# Designing a minibinder against an archaeal thiamine-binding domain protein

The starting design is a 90-residue minibinder that lays one strand alongside a strand of the target and rests a helix on the neighbouring hydrophobic surface. Its target is a thiamine-binding protein domain-containing protein from unclassified archaea. All structures and outcomes here are computed predictions, not laboratory measurements.

Target sequence: MLTAEVIFIPIGTQSTTLSKYIKAAIESMNDSEVRVYPRAMATEIEADDLETLFSAIKKGQEAIMNMGVKRVVLSLKVDIRTDKDAFLEKKIESIGFQ

Starting binder: GKEVPAKVKIDESDKDILTVTFEFDFGDQEVEVTIVAPKTDEAKALAEENAATIVASLAKLFGYGLTKVKATKEKGDDSKTITFTFDINQ

In silico complex, binder last:
Amino acid sequence: MLTAEVIFIPIGTQSTTLSKYIKAAIESMNDSEVRVYPRAMATEIEADDLETLFSAIKKGQEAIMNMGVKRVVLSLKVDIRTDKDAFLEKKIESIGFQ
Amino acid sequence: GKEVPAKVKIDESDKDILTVTFEFDFGDQEVEVTIVAPKTDEAKALAEENAATIVASLAKLFGYGLTKVKATKEKGDDSKTITFTFDINQ
């Protein structure tokens, strides 16, 4: 189990509309494999592993882009609970240099 | 192909924690990932050894295919910076 804080920053939008983009991202990430907790300054996510976490975040980003946003800055902080294998809890597979 | 720089900073300045920051900019996307873990010799070695794999995997998740990777390492007093340059083939 890991926890994360994610911040999506849509770029090139009318500044007063940020909340609708973030709401769309949260709704898209709210999937059976992660738990999403909206907070005042960031969105908290609980996930079983890094692949599940990043898949949910990709969905959130895509939701914002689908609303006509051309650029999104992503800030993500991950808390990995396993000391021994903090960066290698799961090796990201199948990335081939092709 | 298009070259994209990515930076990995491994910050060892804290006594108890290791902070690894991944930053890269694909023009249309700007991604920063910070991973916080207990500071152990194993975590430090694994962060450096797997930095390229993690950056490549993040780029692929955001829809970018990477073909060639070049890496440059710089060492500071309390940190190490590894810069990767990728050819993008979408």

In the binder's third strand, Glu30, Glu32, Thr34 and Val36 form a ladder of backbone hydrogen bonds with target Val72, Leu74, Leu76 and Val78. Binder Asp25 and Glu30 make salt bridges to target Arg71, while the binder's first helix covers target Phe54, Phe87, Leu88 and Ile92. Each round tests one replacement in the binder against the baseline, the best design so far.

## Round 1: D28P

What happens when D28P puts proline in the loop before the third strand?

The design ranks better and becomes the baseline. Asp28 only grazes target Lys70, Arg71 and Val72, whereas Pro28 forms a backbone hydrogen bond with Val72, and the backbone of binder Gly27 gains one to Arg71. Proline restricts backbone motion and may hold the loop in a shape that extends the strand pairing.

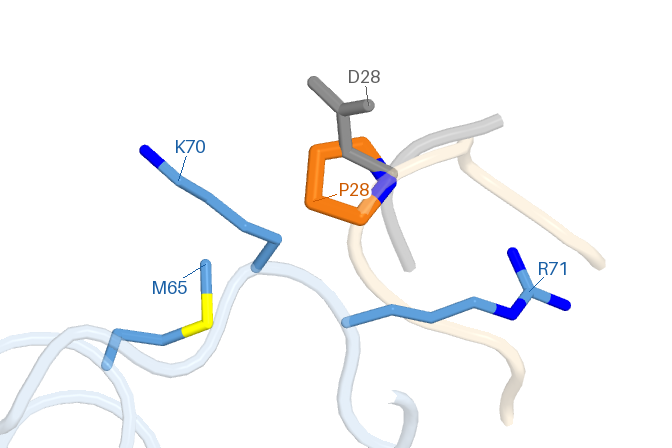
D28P, with the old side chain gray, the new one orange, and target Met65, Lys70 and Arg71 blue. Dashes in these pictures mark polar contacts in a single prediction; only those that persist from model to model count as bonds in the text.

## Round 2: T34L

How does T34L fare in the middle of the third strand?

It ranks far worse. Thr34 pairs with the backbone of target Leu76 and Val78 and leans on Lys77; with leucine, the binder has no reliable placement. Threonine branches at its beta carbon, which favors strand geometry, and losing that branch may contribute.

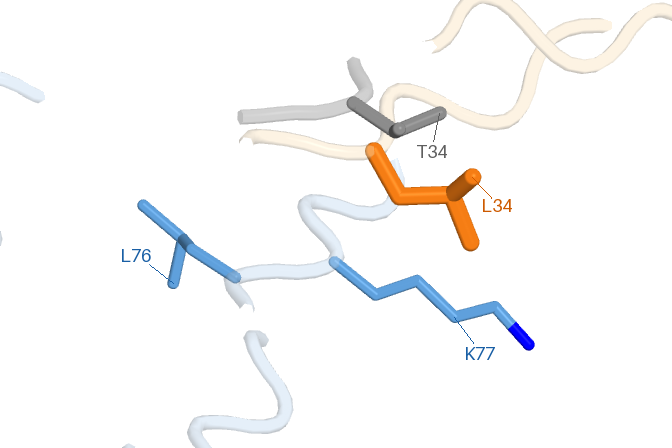
T34L beside target Leu76 and Lys77.

## Round 3: L46F

What does an aromatic ring in the first helix, L46F, do?

The variant ranks worse. In this baseline Leu46 has no consistent target partner. Phe46 reaches target Leu88, but the binder shifts, suggesting that accommodating the ring disturbs the wider fit.

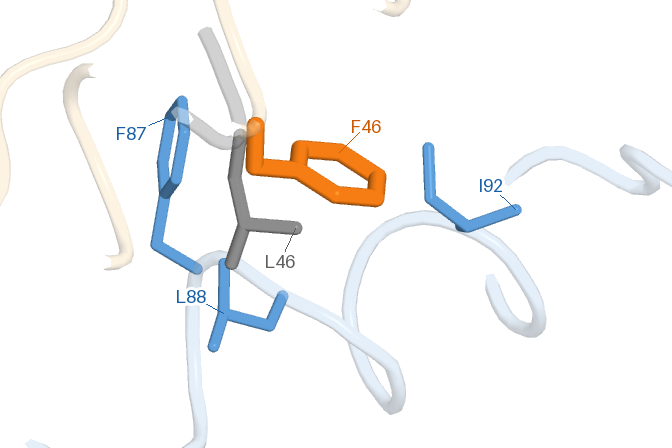
L46F near target Phe87, Leu88 and Ile92, with the old binder overlaid on the new pose.

## Round 4: P5K

Does P5K, in the first strand, make a difference?

Yes, it ranks better and joins D28P in the baseline. Neither residue holds a steady contact with the target, and binder Gln29 stops packing against target Gln61, so contacts do not explain the gain. Lysine restores a backbone NH, which might suit the binder's own fold.

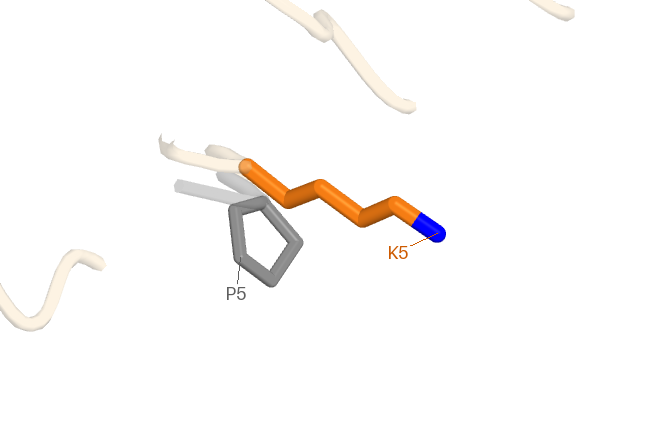
P5K, with no target residue close enough to draw.

## Round 5: P38I

What follows when P38I replaces the proline late in the third strand?

This design ranks worse. Pro38 sits against target Arg81 and Thr82, while isoleucine gives up those contacts and merely brushes Ile80. The compact ring probably fits better where the target's strand turns into a loop.

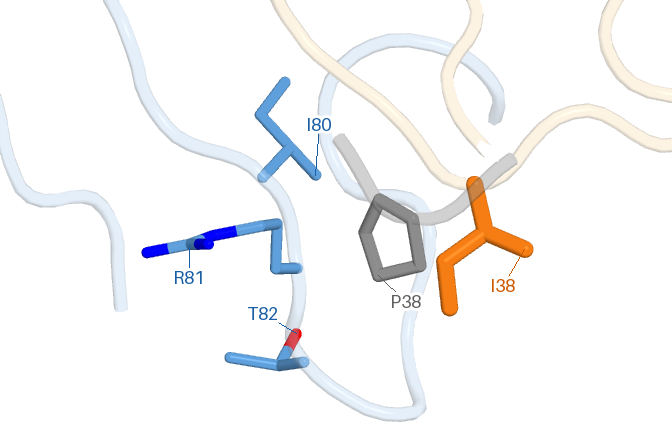
P38I with target Ile80, Arg81 and Thr82.

## Round 6: E42F

Can the first helix trade a charge for a ring through E42F?

The trade ranks far worse. Glu42 has only a glancing contact with target Lys84, yet phenylalanine leaves the complex without a dependable arrangement. That faint contact hardly explains the drop, though the site may need a polar side chain.

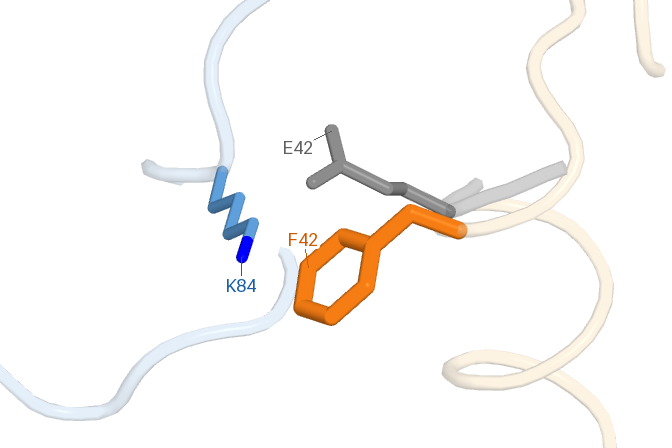
E42F near target Lys84, with the variant overlaid on the earlier pose.

## Round 7: A37Y

How does the third strand respond to the larger side chain of A37Y?

The result ranks worse. Alanine and tyrosine both rest against target Ile80, so the added bulk finds no new partner. The contacts show no clear cause for the loss.

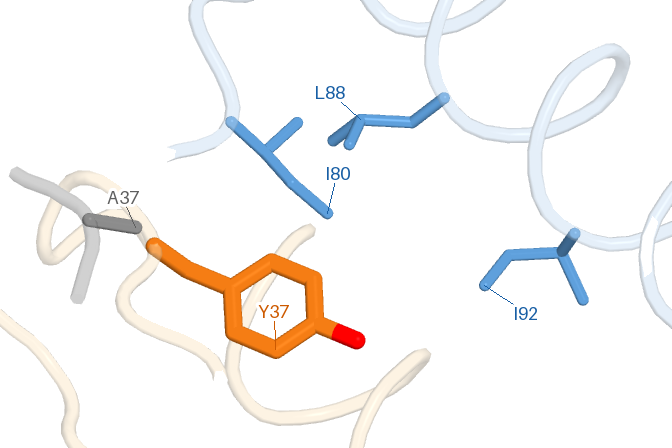
A37Y among target Ile80, Leu88 and Ile92.

## Round 8: Q29N

What comes of Q29N, which shortens the amide side chain at the start of the third strand?

It ranks worse. Both residues touch the target only lightly, but the adjoining loop changes its contacts. Binder Asp25 and Gly27 lose their bonds to target Arg71, and binder Pro28 trades its bond with target Val72 for bonding and packing with Arg71. Binder Asn50 gains contact with target Ile92, apparently too little to compensate.

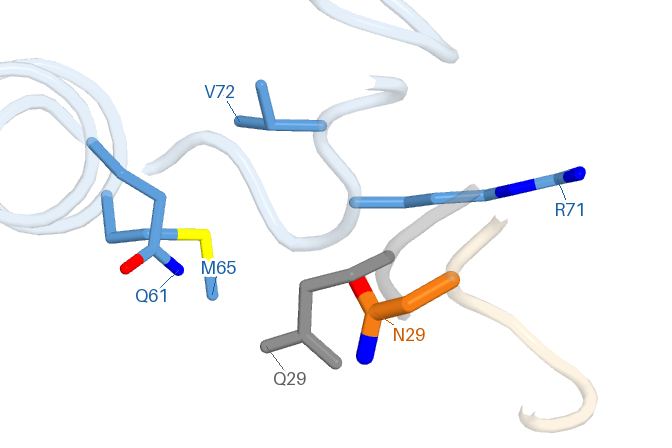
Q29N with target Gln61, Met65, Arg71 and Val72.

## Round 9: A37L

Where does A37L, an aliphatic replacement in the third strand, leave the design?

It ranks worse than the baseline. Leucine keeps alanine's contact with target Ile80 and adds Leu88, but the binder moves. Binder Ile17, Gln29 and Val36 gain contacts, while binder Ile35 leaves target Val78 and binder Pro38 leaves target Thr82. Together with tyrosine, this suggests that a small residue fits best.

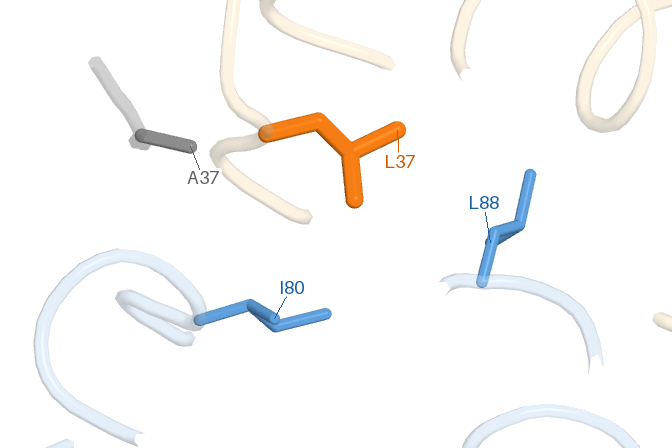
A37L beside target Ile80 and Leu88.

## Round 10: G27A

How much does the methyl group added by G27A matter in the loop?

A great deal: the variant ranks far worse. The Gly27 backbone hydrogen-bonds to target Arg71, and with alanine no convincing complex emerges. The loop may require backbone angles that glycine adopts more easily.

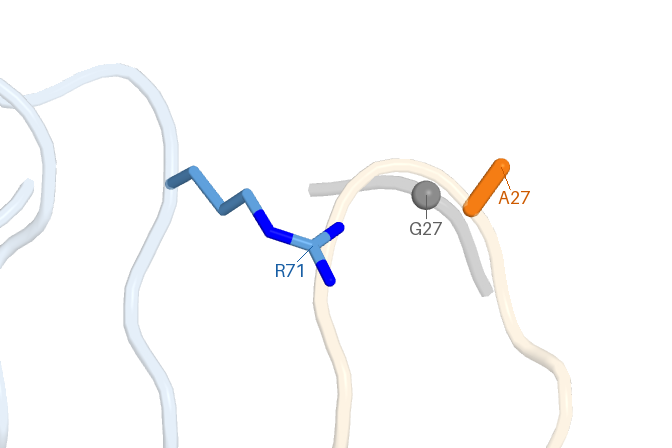
G27A near target Arg71, with the variant overlaid on the earlier pose.

## Round 11: T34W

What if T34W places tryptophan midway along the third strand?

The design ranks worse. Trp34 retains threonine's backbone bonds to target Leu76 and Val78 and its contact with Lys77, but binder Pro38 parts from target Arg81. Tryptophan, like leucine, lacks a beta branch, which may count against both. Why the smaller leucine does more harm is unclear.

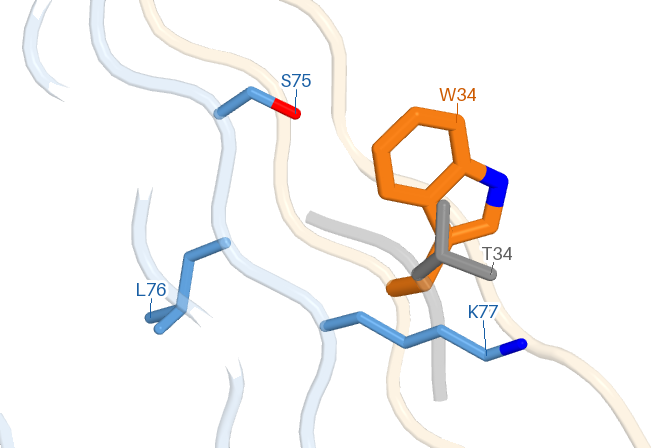
T34W with target Ser75, Leu76 and Lys77.

## Round 12: V33H

Does the third strand accept histidine through V33H?

No, this ranks far worse. Val33 nestles against target Leu76, whereas the histidine variant cannot be placed with confidence. A larger, polar ring is probably a poor match for this hydrophobic surface.

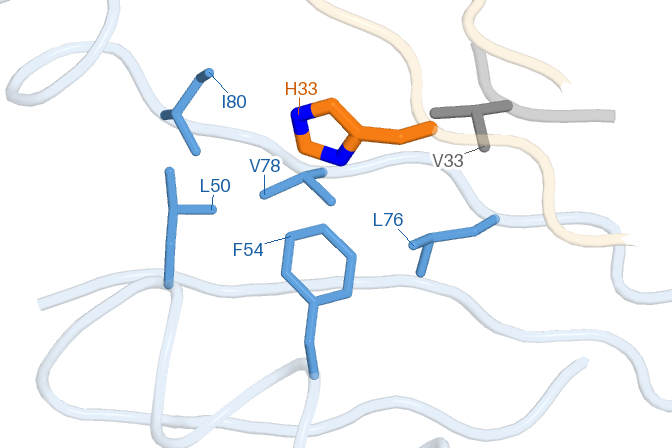
V33H among target Leu50, Phe54, Leu76, Val78 and Ile80.

## Round 13: E30P

What is the effect of E30P, a proline early in the third strand?

The replacement ranks far worse. Glu30 forms a salt bridge with target Arg71, lies against Val73 and pairs with the backbone of Val72 and Leu74. Proline has neither the charge nor a backbone NH, which likely explains why the binder's position becomes uncertain.

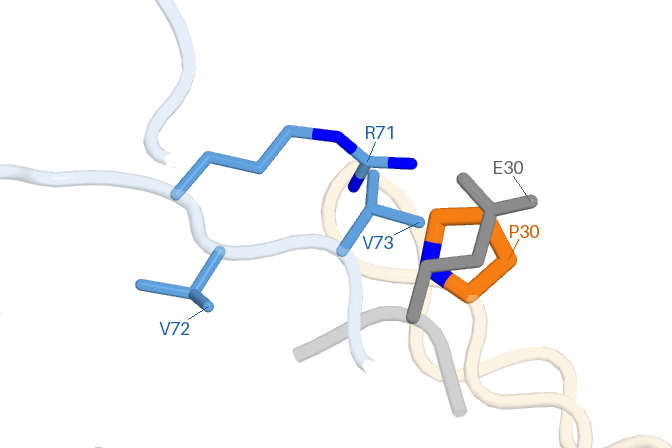
E30P near target Arg71, Val72 and Val73, with the variant overlaid on the earlier pose.

## Round 14: I35W

How does I35W, a bigger hydrophobic residue in the third strand, compare?

It ranks far worse. Ile35 fits against target Leu50, Val78 and Ile80, and tryptophan yields no trustworthy pose. This aliphatic cluster seems to lack room for a broad, rigid ring.

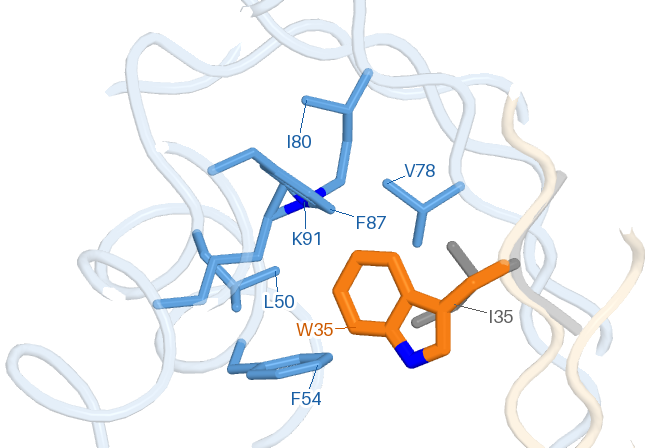
I35W among target Leu50, Phe54, Val78, Ile80, Phe87 and Lys91.

## Round 15: E32P

What does E32P do within the third strand?

It makes the design rank far worse. Glu32 engages target Leu74 and Leu76 through backbone hydrogen bonds, and the proline variant finds no well-defined placement. Proline cannot donate such a bond, so it probably breaks the ladder.

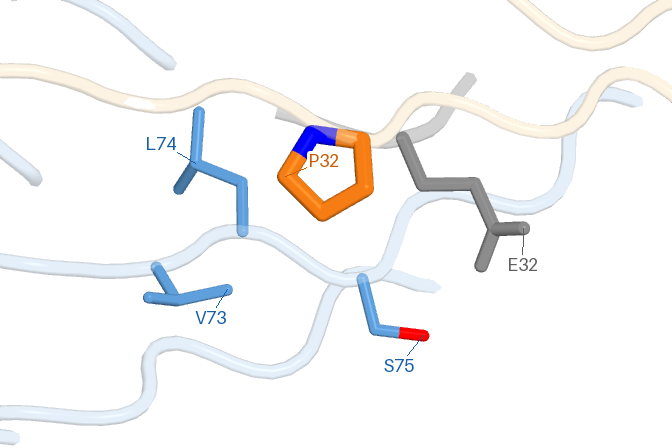
E32P beside target Val73, Leu74 and Ser75.

## Round 16: E30D

What happens when E30D keeps the strand's charge on a shorter side chain?

The shorter acid ranks worse. Asp30 preserves glutamate's contacts, including the salt bridge to target Arg71, but binder Asp25 and Gly27 lose their hold on that arginine. Binder Thr53 and Ile54 gain contacts with target Ile92 and Phe87, respectively. Glutamate's reach may position Arg71 where the loop can also engage it.

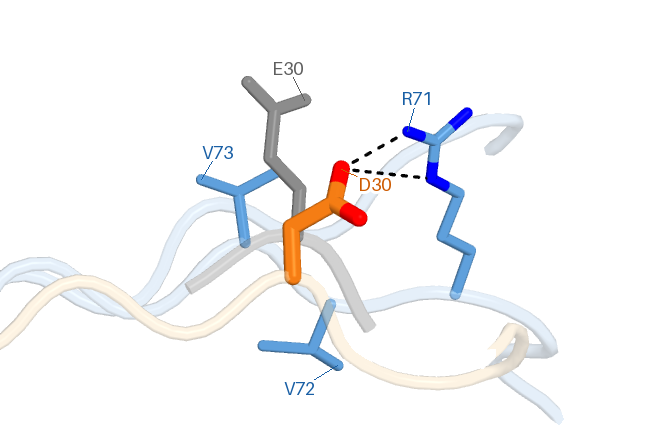
E30D with target Arg71, Val72 and Val73.

## Round 17: P28N

How does the loop fare with asparagine, through P28N?

The variant ranks worse, so Pro28 stays. Asparagine loses the backbone bond to target Val72, and binder Asp25 and Gly27 let go of target Arg71. Like the original aspartate, it only skims the target, supporting the idea that proline organizes this loop.

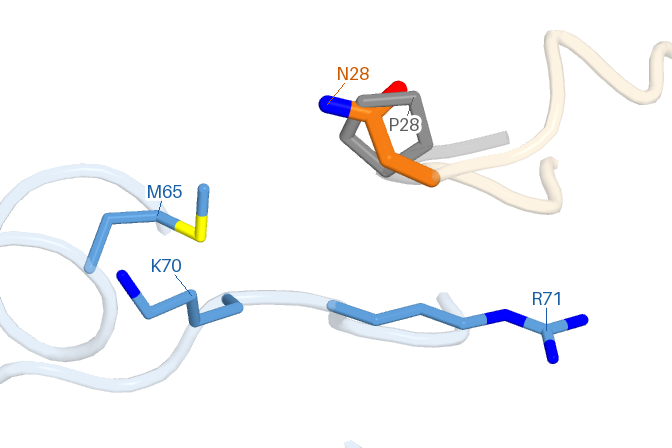
P28N near target Met65, Lys70 and Arg71.

## Round 18: E30T

Can a neutral, strand-favoring residue serve in E30T?

Threonine ranks far worse. Glutamate's salt bridge to target Arg71 and its strand pairing give way to an unresolved pose. Since aspartate costs less than threonine or proline, negative charge appears important here.

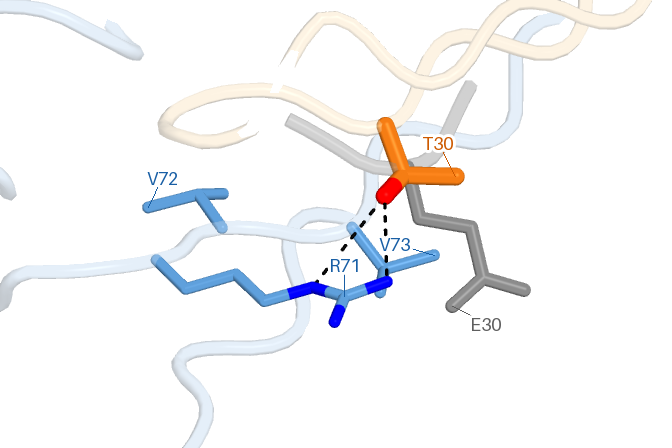
E30T beside target Arg71, Val72 and Val73.

## Round 19: Q29G

What results when Q29G removes the side chain at the start of the third strand?

The design ranks far better and becomes the baseline. Gln29 only brushes target Gln61, Met65 and Val72, and glycine is similarly marginal beside Arg71 and Val72. The new contacts lie in the helix, where binder Ile54 meets target Phe87 and binder Ser57 meets target Phe54. Because asparagine ranks worse, the benefit may come from glycine's backbone freedom, letting the helix settle, more than from simple shortening.

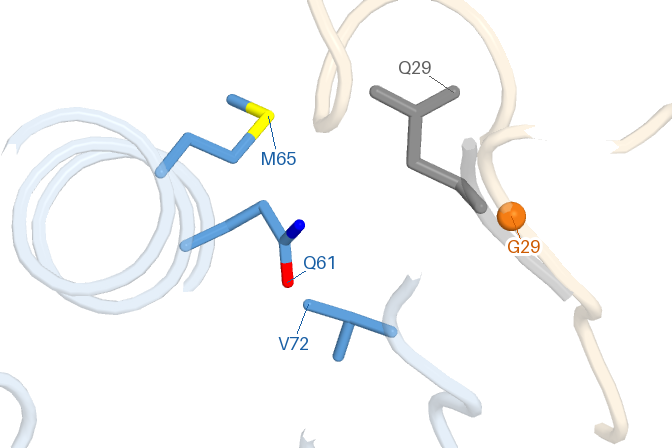
Q29G with target Gln61, Met65 and Val72.

## The design with P5K, D28P and Q29G

The best design overall carries P5K, D28P and Q29G. It ranks far better than the start, and its interface is predicted with confidence.

Final binder: GKEVKAKVKIDESDKDILTVTFEFDFGPGEVEVTIVAPKTDEAKALAEENAATIVASLAKLFGYGLTKVKATKEKGDDSKTITFTFDINQ

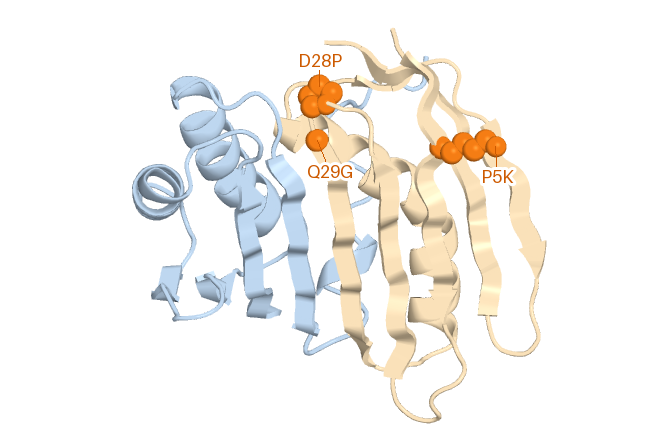
The final complex, with the target pale blue, the binder pale orange and the changed side chains as orange spheres.

## What does this target want from a binder?

The predictions favor an unbroken strand, with binder positions 28, 30, 32, 34 and 36 hydrogen-bonded to the target backbone from Val72 to Ile80. Modest side chains suit it: binder Val33 against target Leu76, binder Ile35 against target Val78 and Ile80, threonine at 34, alanine at 37 and proline at 38.

Around target Arg71, they favor acidic binder residues, Asp25 and the full-length Glu30, with Gly27, Pro28 and Gly29 shaping the turn between them. The binder's helix supplies hydrophobic cover, with Leu46 and Ile54 on target Phe87, and binder Ile54, Leu58 and Leu61 on target Phe54. Away from the interface, lysine is preferred to proline at binder position 5.

In the binder, the predictions disfavor proline at 30 or 32, a shorter or neutral residue at 30, histidine at 33, alanine at 27, asparagine at 28 or 29, isoleucine at 38, and the bulkier residues tried at 34, 35, 37, 42 and 46. They tend to reward added contacts when the strand pairing and the network around target Arg71 stay in place and the binder does not shift.